Student: The target is a DUF2283 domain-containing protein from unclassified Methanosarcinaceae: MKSIELAPDSINYDLECDCLSVQFIDGKYEFSKEIGSVILDFGTELDGDTLVPLGFEIIDASTVFGCKKSSLTKNFLREMSIRLKISDKIVLSIQLMTLVRNQKLEKSVNAIGVNSSNIPGIDLGFNASGIGSVTA

The starting binder is a nanobody: QVQLQESGGGLVQAGGSLRLSCAASGSISSFSSMGWYRQAPGKEREFVAAIVSFGYASYADSVKGRFTISRDNAKNTVYLQMNSLKPEDTAVYYCAVDFFDEDFTEYWGQGTQVTVSS

In silico complex, binder last:
């Protein structure tokens, strides 16, 4: 498994739409695949023609994670871990840690789906830490 | 360790129905998926359907609308209701559990034969 550190600004939450989005890398977008509650984006790397995951979106994210919308804002969200494995299936786990009254709250979203688009084998982890600021 | 036991396979005429069951021994956490794969002679194993503990089912396009997956978490059992069966559904059907852990640990059953006659 290859593990990649994401900059905190790669993670965006639109409070009004309740939409969480994460960008893994820059690339030319080609298509999306809905896996459970997660919309995975695929495209080609800027320096090649290899099909790779570019990022994801989650609509109604507070409902999907089972937390308050504020918990997904940068005021409280602190860490995110994503694990993605693609073979004959797509297996995805997204874990986040947010602060509620200065205590850790961990939430996860897990998904599995079919690799109907013949995406080449992928085994990646993505981590983001130091997201946002702490409010006392 | 998780051990998986499939049942419910057999011979059925085209247009008929079968219900597959897979019982898991051991503890299956809420952080797992249970599912079905199939392999016809001379072909690669393919994904059929999977369901996570608290929600979503995924289906291969070839079975959407005909197959329904369901899960009884109390019994650690997954079911595949197969309706409107076609001869191309003939295969060995394998139950699998996928954990959403760091390694995405997998466990596989031994398979049950489904044969659909014309």

How does it sit?

Tutor: Numbering sequentially along each chain, its CDR3 residues Phe100 and Phe104 lie against target strands around Val91. Its Ser33, Ala50 and Asp98 gather at target Ile112, while Tyr37 and Asp98 engage target Lys89. All structures and outcomes here are computed estimates, with nothing measured.

Student: Binder Ser33, in CDR1, rests against target Ile112. How would p.Ser33Ala change the interaction?

Tutor: It is predicted to strengthen it, so this variant becomes the running best. Alanine keeps the contact, and losing the hydroxyl probably suits that nonpolar neighbor.

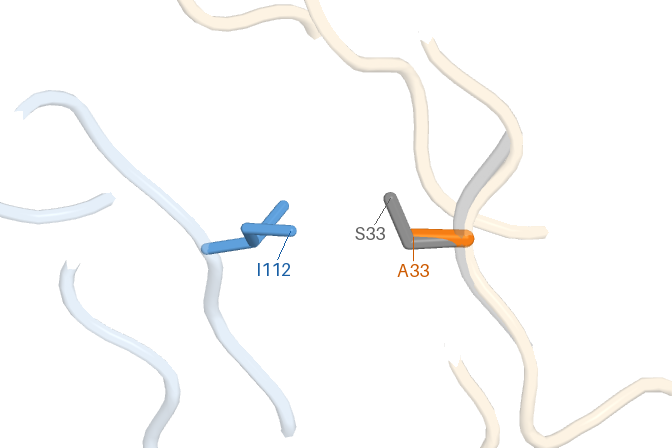
The p.Ser33Ala change beside target Ile112, with the old side chain gray, the new one orange and target residues blue. Each close-up shows one of several predicted models, with close polar atoms joined by dashes; the discussion ignores those that don't recur across predictions.

Student: Phe99, in CDR3, has no steady target contact. What does p.Phe99Leu do to predicted affinity?

Tutor: It falls. Leucine makes no steady contact either, but binder Phe104 loses target Leu84 and Leu92. Phe99 may support the loop's shape.

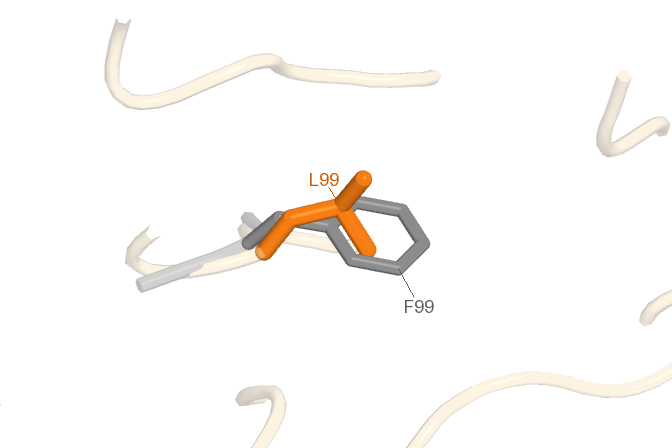
The p.Phe99Leu change, with no target residue near enough to draw.

Student: Ala50, in CDR2, touches target Ile112. Should p.Ala50Met be avoided?

Tutor: Yes, predicted binding drops sharply, and no reliable pose emerges. There is probably too little room for methionine.

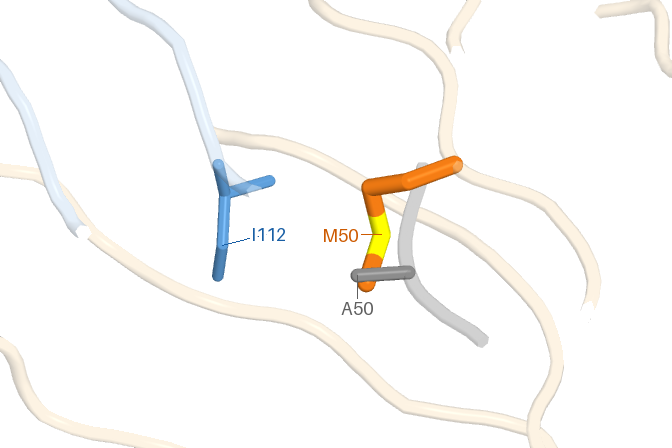
The p.Ala50Met change beside target Ile112.

Student: At that same contact, how would you classify binding after p.Ala50Tyr?

Tutor: Greatly decreased in the prediction, again without a dependable pose. Two bulkier replacements failing suggests a tight space.

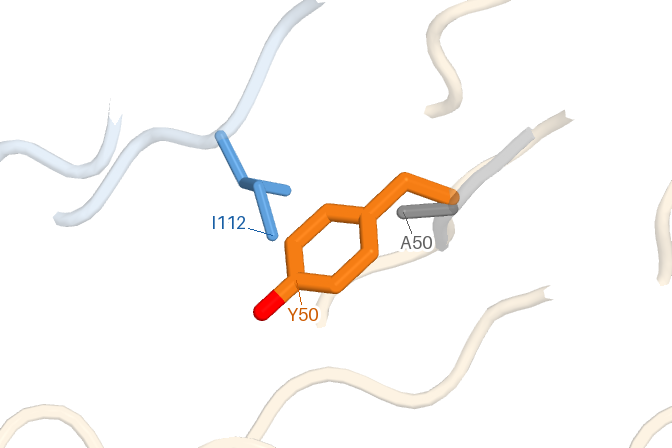
The p.Ala50Tyr change overlaid on the earlier pose, beside target Ile112.

Student: Ser58, in CDR2, hydrogen-bonds to the target's Ile112 backbone, and Phe104 spans target residues 83–85 and 91–93. Do p.Ser58Asn and p.Phe104Val together improve binding?

Tutor: No, it is predicted to be much worse, with the placement uncertain. Valine may cover too little of those strands, though either change could be responsible.

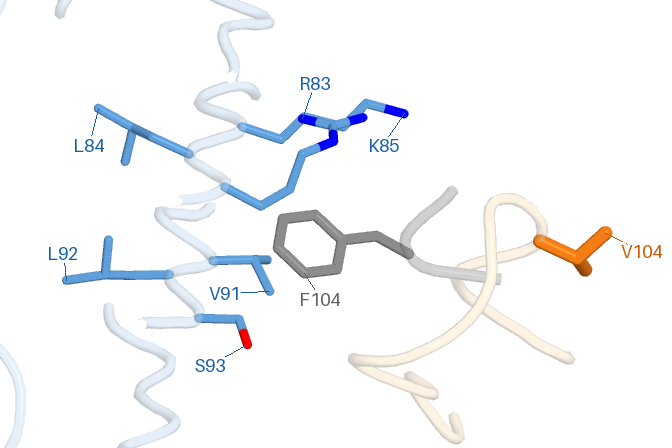
The p.Phe104Val change overlaid on the earlier pose, near target Arg83, Lys85 and Val91.

Student: Asp103, in CDR3, only grazes target Arg83. Should I worry about p.Asp103Val?

Tutor: Yes, predicted binding worsens greatly. Valine still grazes Arg83, and binder Phe47 loses target Gly113. Those contacts hardly explain the drop; perhaps aspartate helps through charge or loop shape.

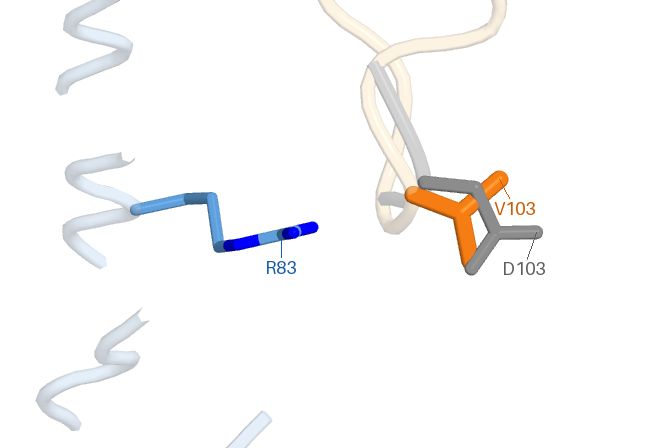
The p.Asp103Val change beside target Arg83.

Student: Returning to Ser58's backbone bond and Phe104's strand contacts, how would p.Ser58Met with p.Phe104Glu affect the interaction?

Tutor: It is expected to weaken it severely, leaving no trustworthy pose. Burying a charge against target Val91 could be costly, but the changes aren't separated.

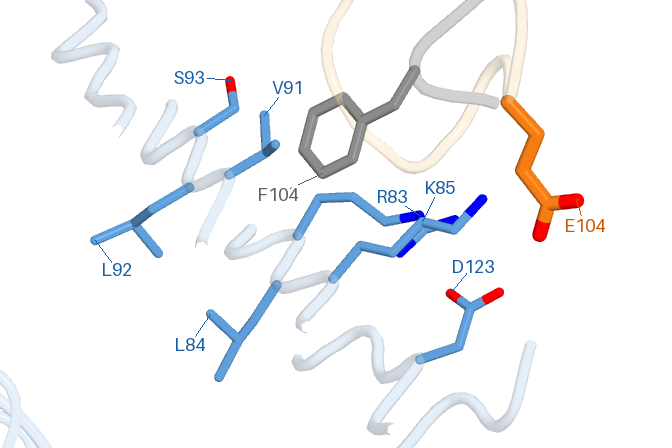
The p.Phe104Glu change overlaid on the earlier pose, near target Arg83, Val91 and Asp123.

Student: Phe100 lies against target Val91, Asn110 and Ala111. Describe predicted affinity after p.Phe100Tyr.

Tutor: It falls steeply. Tyrosine adds target Leu92 and Ser93 and a hydrogen bond to the Ala111 backbone, and binder Val52 reaches Ala111. However, binder Phe104 loses target Leu92, and Asp98 loses target Ile112. The hydroxyl may disturb the surrounding fit, so extra contacts need not help.

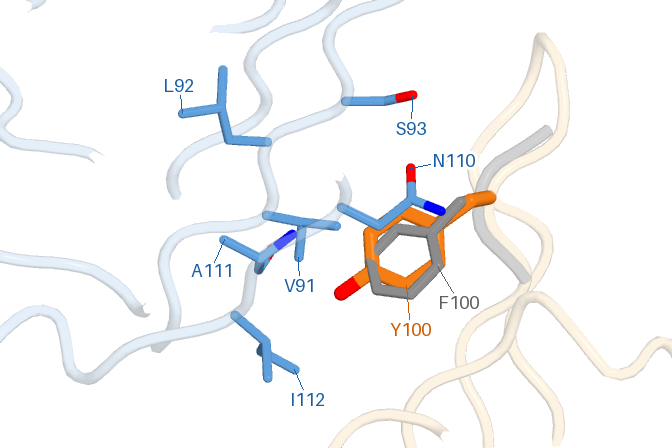
The p.Phe100Tyr change among target Val91, Ser93, Asn110 and Ala111.

Student: Glu102, in CDR3, hydrogen-bonds through its backbone to target Arg83. Is p.Glu102Ala one to avoid?

Tutor: Not necessarily; it's predicted to be about neutral, and isn't kept. The bond survives, presumably because it needs no glutamate side chain.

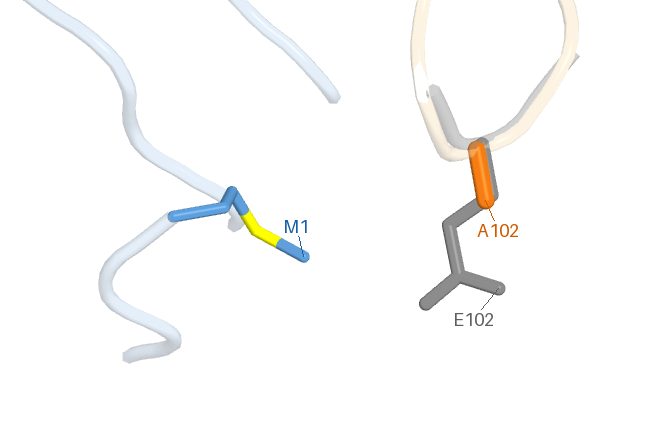
The p.Glu102Ala change near target Met1.

Student: Tyr56, in CDR2, touches target Gly36 and hydrogen-bonds to its backbone. Classify p.Tyr56Phe together with p.Phe104Tyr, on the strand patch.

Tutor: Predicted binding is greatly decreased, with no convincing pose. One hydroxyl goes and another arrives, and this pair can't show which matters.

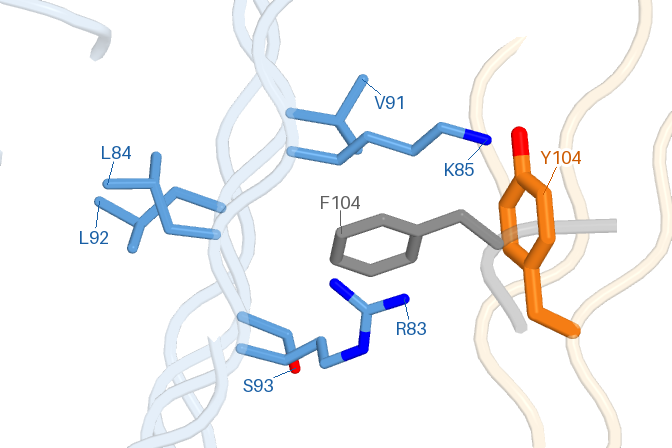
The p.Phe104Tyr change overlaid on the earlier pose, near target Lys85, Val91 and Ser93.

Student: Val52, in CDR2, brushes target Asn110 and Ile112. Does p.Val52Ala with p.Phe104Tyr bind better?

Tutor: No, it is modelled as worse. Binder Ala52 and Ser53 engage target Asn110, but Tyr104 keeps only target Lys85 and Val91, and binder Phe100 shifts from Asn110 toward Arg83 and Lys85. Tyrosine may fit the patch poorly, though it isn't tested alone.

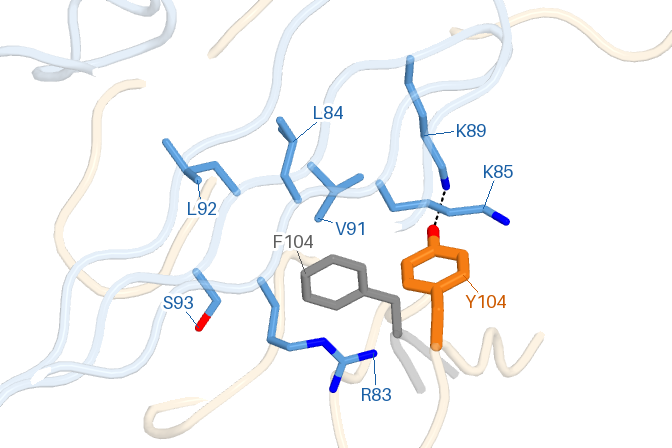
The p.Phe104Tyr change near target Lys85, Lys89 and Val91.

Student: Could p.Tyr56Trp, at the contact with target Gly36, wreck binding?

Tutor: Yes, predicted binding is far worse. Tryptophan loses Gly36 and only skims target Ser37. The larger ring probably can't settle against that loop.

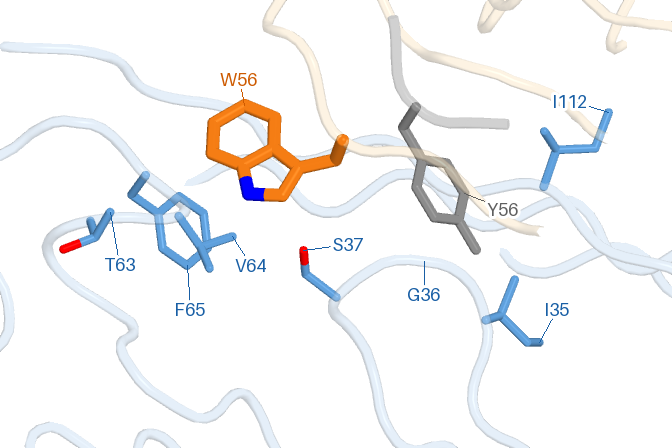
The p.Tyr56Trp change near target Gly36, Ser37 and Ile112.

Student: With Tyr56 at target Gly36 and Phe100 at target Val91, what would p.Tyr56Phe plus p.Phe100Asn do?

Tutor: They would greatly weaken the predicted interaction, leaving the pose unresolved. Small, polar asparagine may replace the ring's packing poorly, but its share is uncertain.

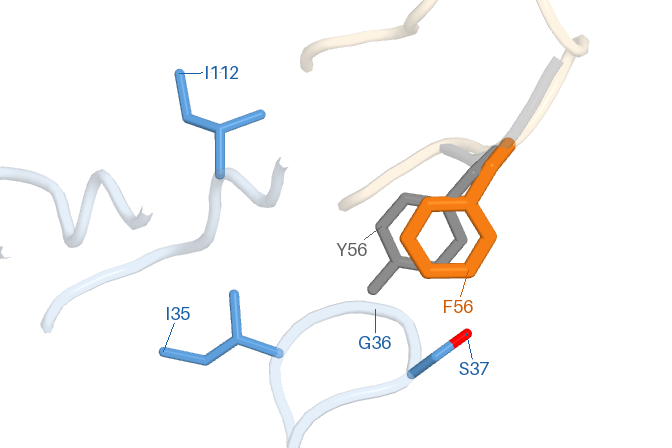
The p.Tyr56Phe change overlaid on the earlier pose, near target Gly36 and Ser37.

Student: Phe31, in CDR1, lightly touches target Ser108 and Asn110. What happens to predicted affinity with p.Phe31Tyr?

Tutor: It holds roughly steady, so the running best stands. Tyrosine just brushes Asn110, suggesting a peripheral position.

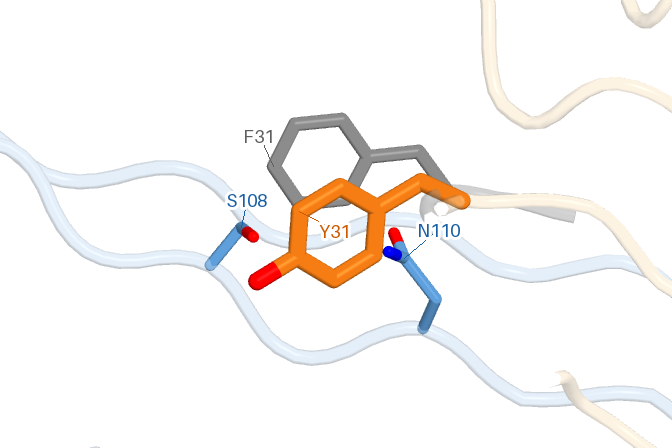
The p.Phe31Tyr change beside target Ser108 and Asn110.

Student: Should p.Tyr56Gln with p.Phe104Trp be avoided, at those same loop and strand contacts?

Tutor: Yes, predicted binding plunges, and no clear pose forms. Glutamine removes a ring and tryptophan enlarges one; either could spoil the fit.

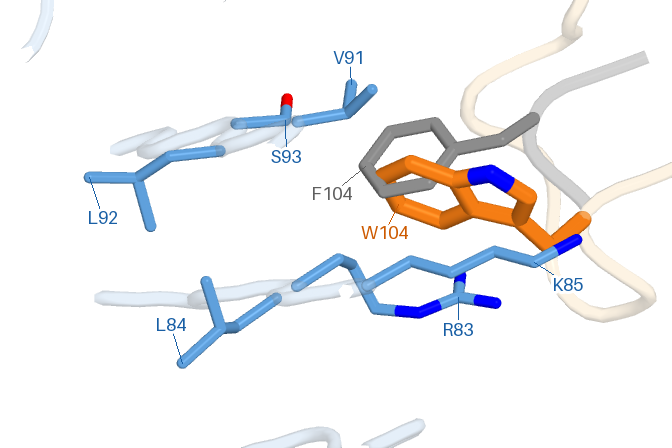
The p.Phe104Trp change near target Arg83, Lys85 and Val91.

Student: Glu102 bonds to target Arg83, and Glu106 forms a salt bridge with target Lys89. Classify p.Glu102Lys with p.Glu106Asp.

Tutor: Sharply decreased, by prediction, with no reliable placement. Lysine might repel Arg83, or the shorter aspartate might miss Lys89.

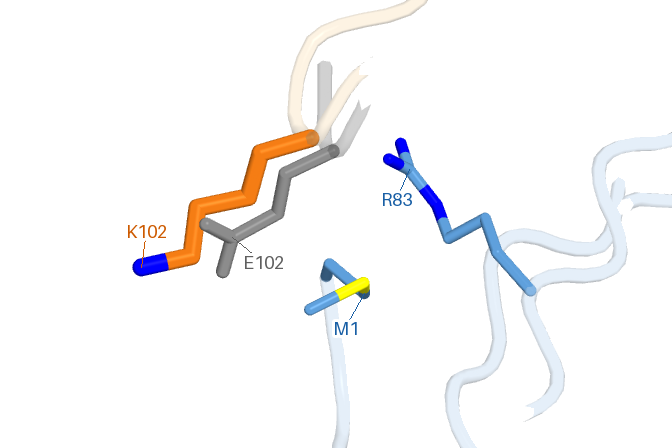
The p.Glu102Lys change near target Met1 and Arg83.

Student: Tyr56 and Ser58 bond to the target backbone at Gly36 and Ile112. Do p.Tyr56Phe and p.Ser58Asp improve binding?

Tutor: Yes, predicted binding goes up, and both join the running best. Phe56 still touches Gly36, while Asp58 meets target Gly113 and hydrogen-bonds to the Val114 backbone. Binder Asp98 loses target Ile112. The new bond may compensate for the old ones, though neither change earns credit alone. Evidently Tyr56's hydroxyl is dispensable here.

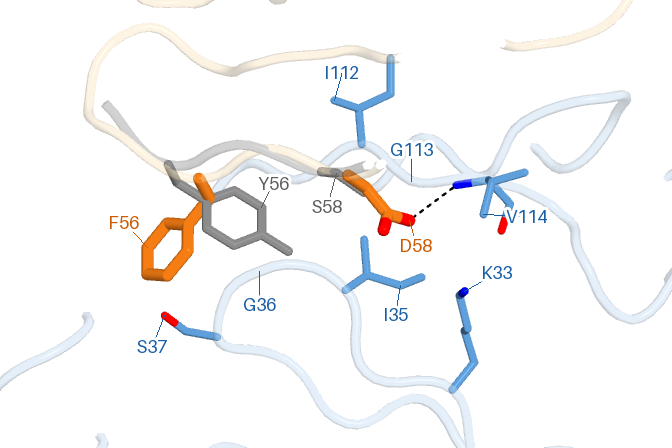
The p.Ser58Asp and p.Tyr56Phe changes near target Lys33, Gly36 and Val114.

Student: Val52 skims target residues 110–112, and Asp98 forms a salt bridge with target Lys89. Should p.Val52Thr with p.Asp98Ile worry me?

Tutor: No, they should enhance predicted binding, and both are kept. Thr52 remains marginal, while Ile98 trades the salt bridge for contact with target Ile112. Binder Phe47 gains target Asp88 and Ile112 but loses Gly113, and Tyr37 stops packing against target Lys89. Better nonpolar cover of Ile112 may explain the gain, but the changes come together.

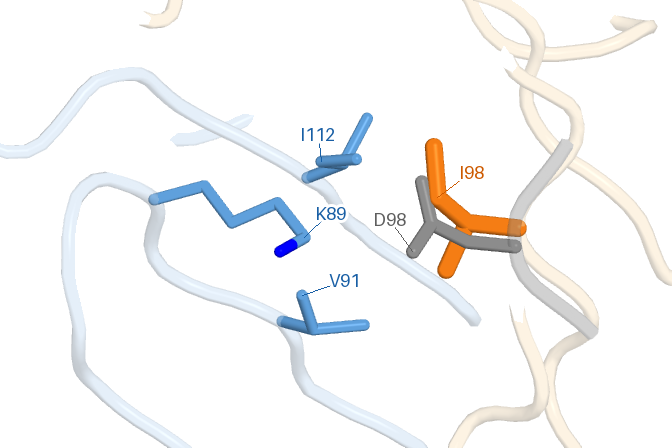
The p.Asp98Ile change among target Lys89, Val91 and Ile112.

Student: Which design is best overall?

Tutor: That one, carrying p.Ser33Ala, p.Val52Thr, p.Tyr56Phe, p.Ser58Asp and p.Asp98Ile. It has a confidently modelled interface and far better predicted binding than the start: QVQLQESGGGLVQAGGSLRLSCAASGSISSFSAMGWYRQAPGKEREFVAAITSFGFADYADSVKGRFTISRDNAKNTVYLQMNSLKPEDTAVYYCAVIFFDEDFTEYWGQGTQVTVSS

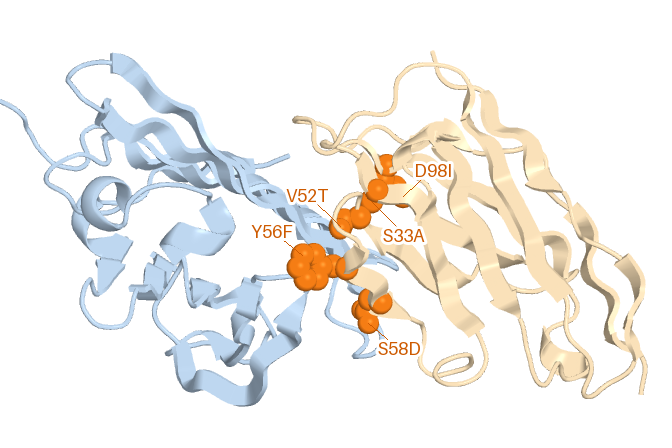
The final complex, target pale blue and binder pale orange, with changed side chains as orange spheres.

Student: What does this target want from a binder?

Tutor: The predictions favor nonpolar cover for target Ile112, from small Ala33 and Ala50 alongside Phe47 and Ile98. They favor phenylalanine at binder 100 and 104 over the strands around target Val91, although every replacement at 104 comes with another change. Binder Phe56 suits target Gly36.

Polar partners complete the modelled interface: binder Asp58 pairs with target Lys33 and the Val114 backbone, Tyr37 and Glu106 with target Lys89, and Arg45 with target Asp88, despite lying near the like-charged Lys89. Binder positions 31 and 102 tolerate tyrosine and alanine, respectively.

The predictions favor keeping binder Phe99 and Asp103, however little they touch, and avoiding bulk at 50, tryptophan at 56 and a hydroxyl on the ring at 100.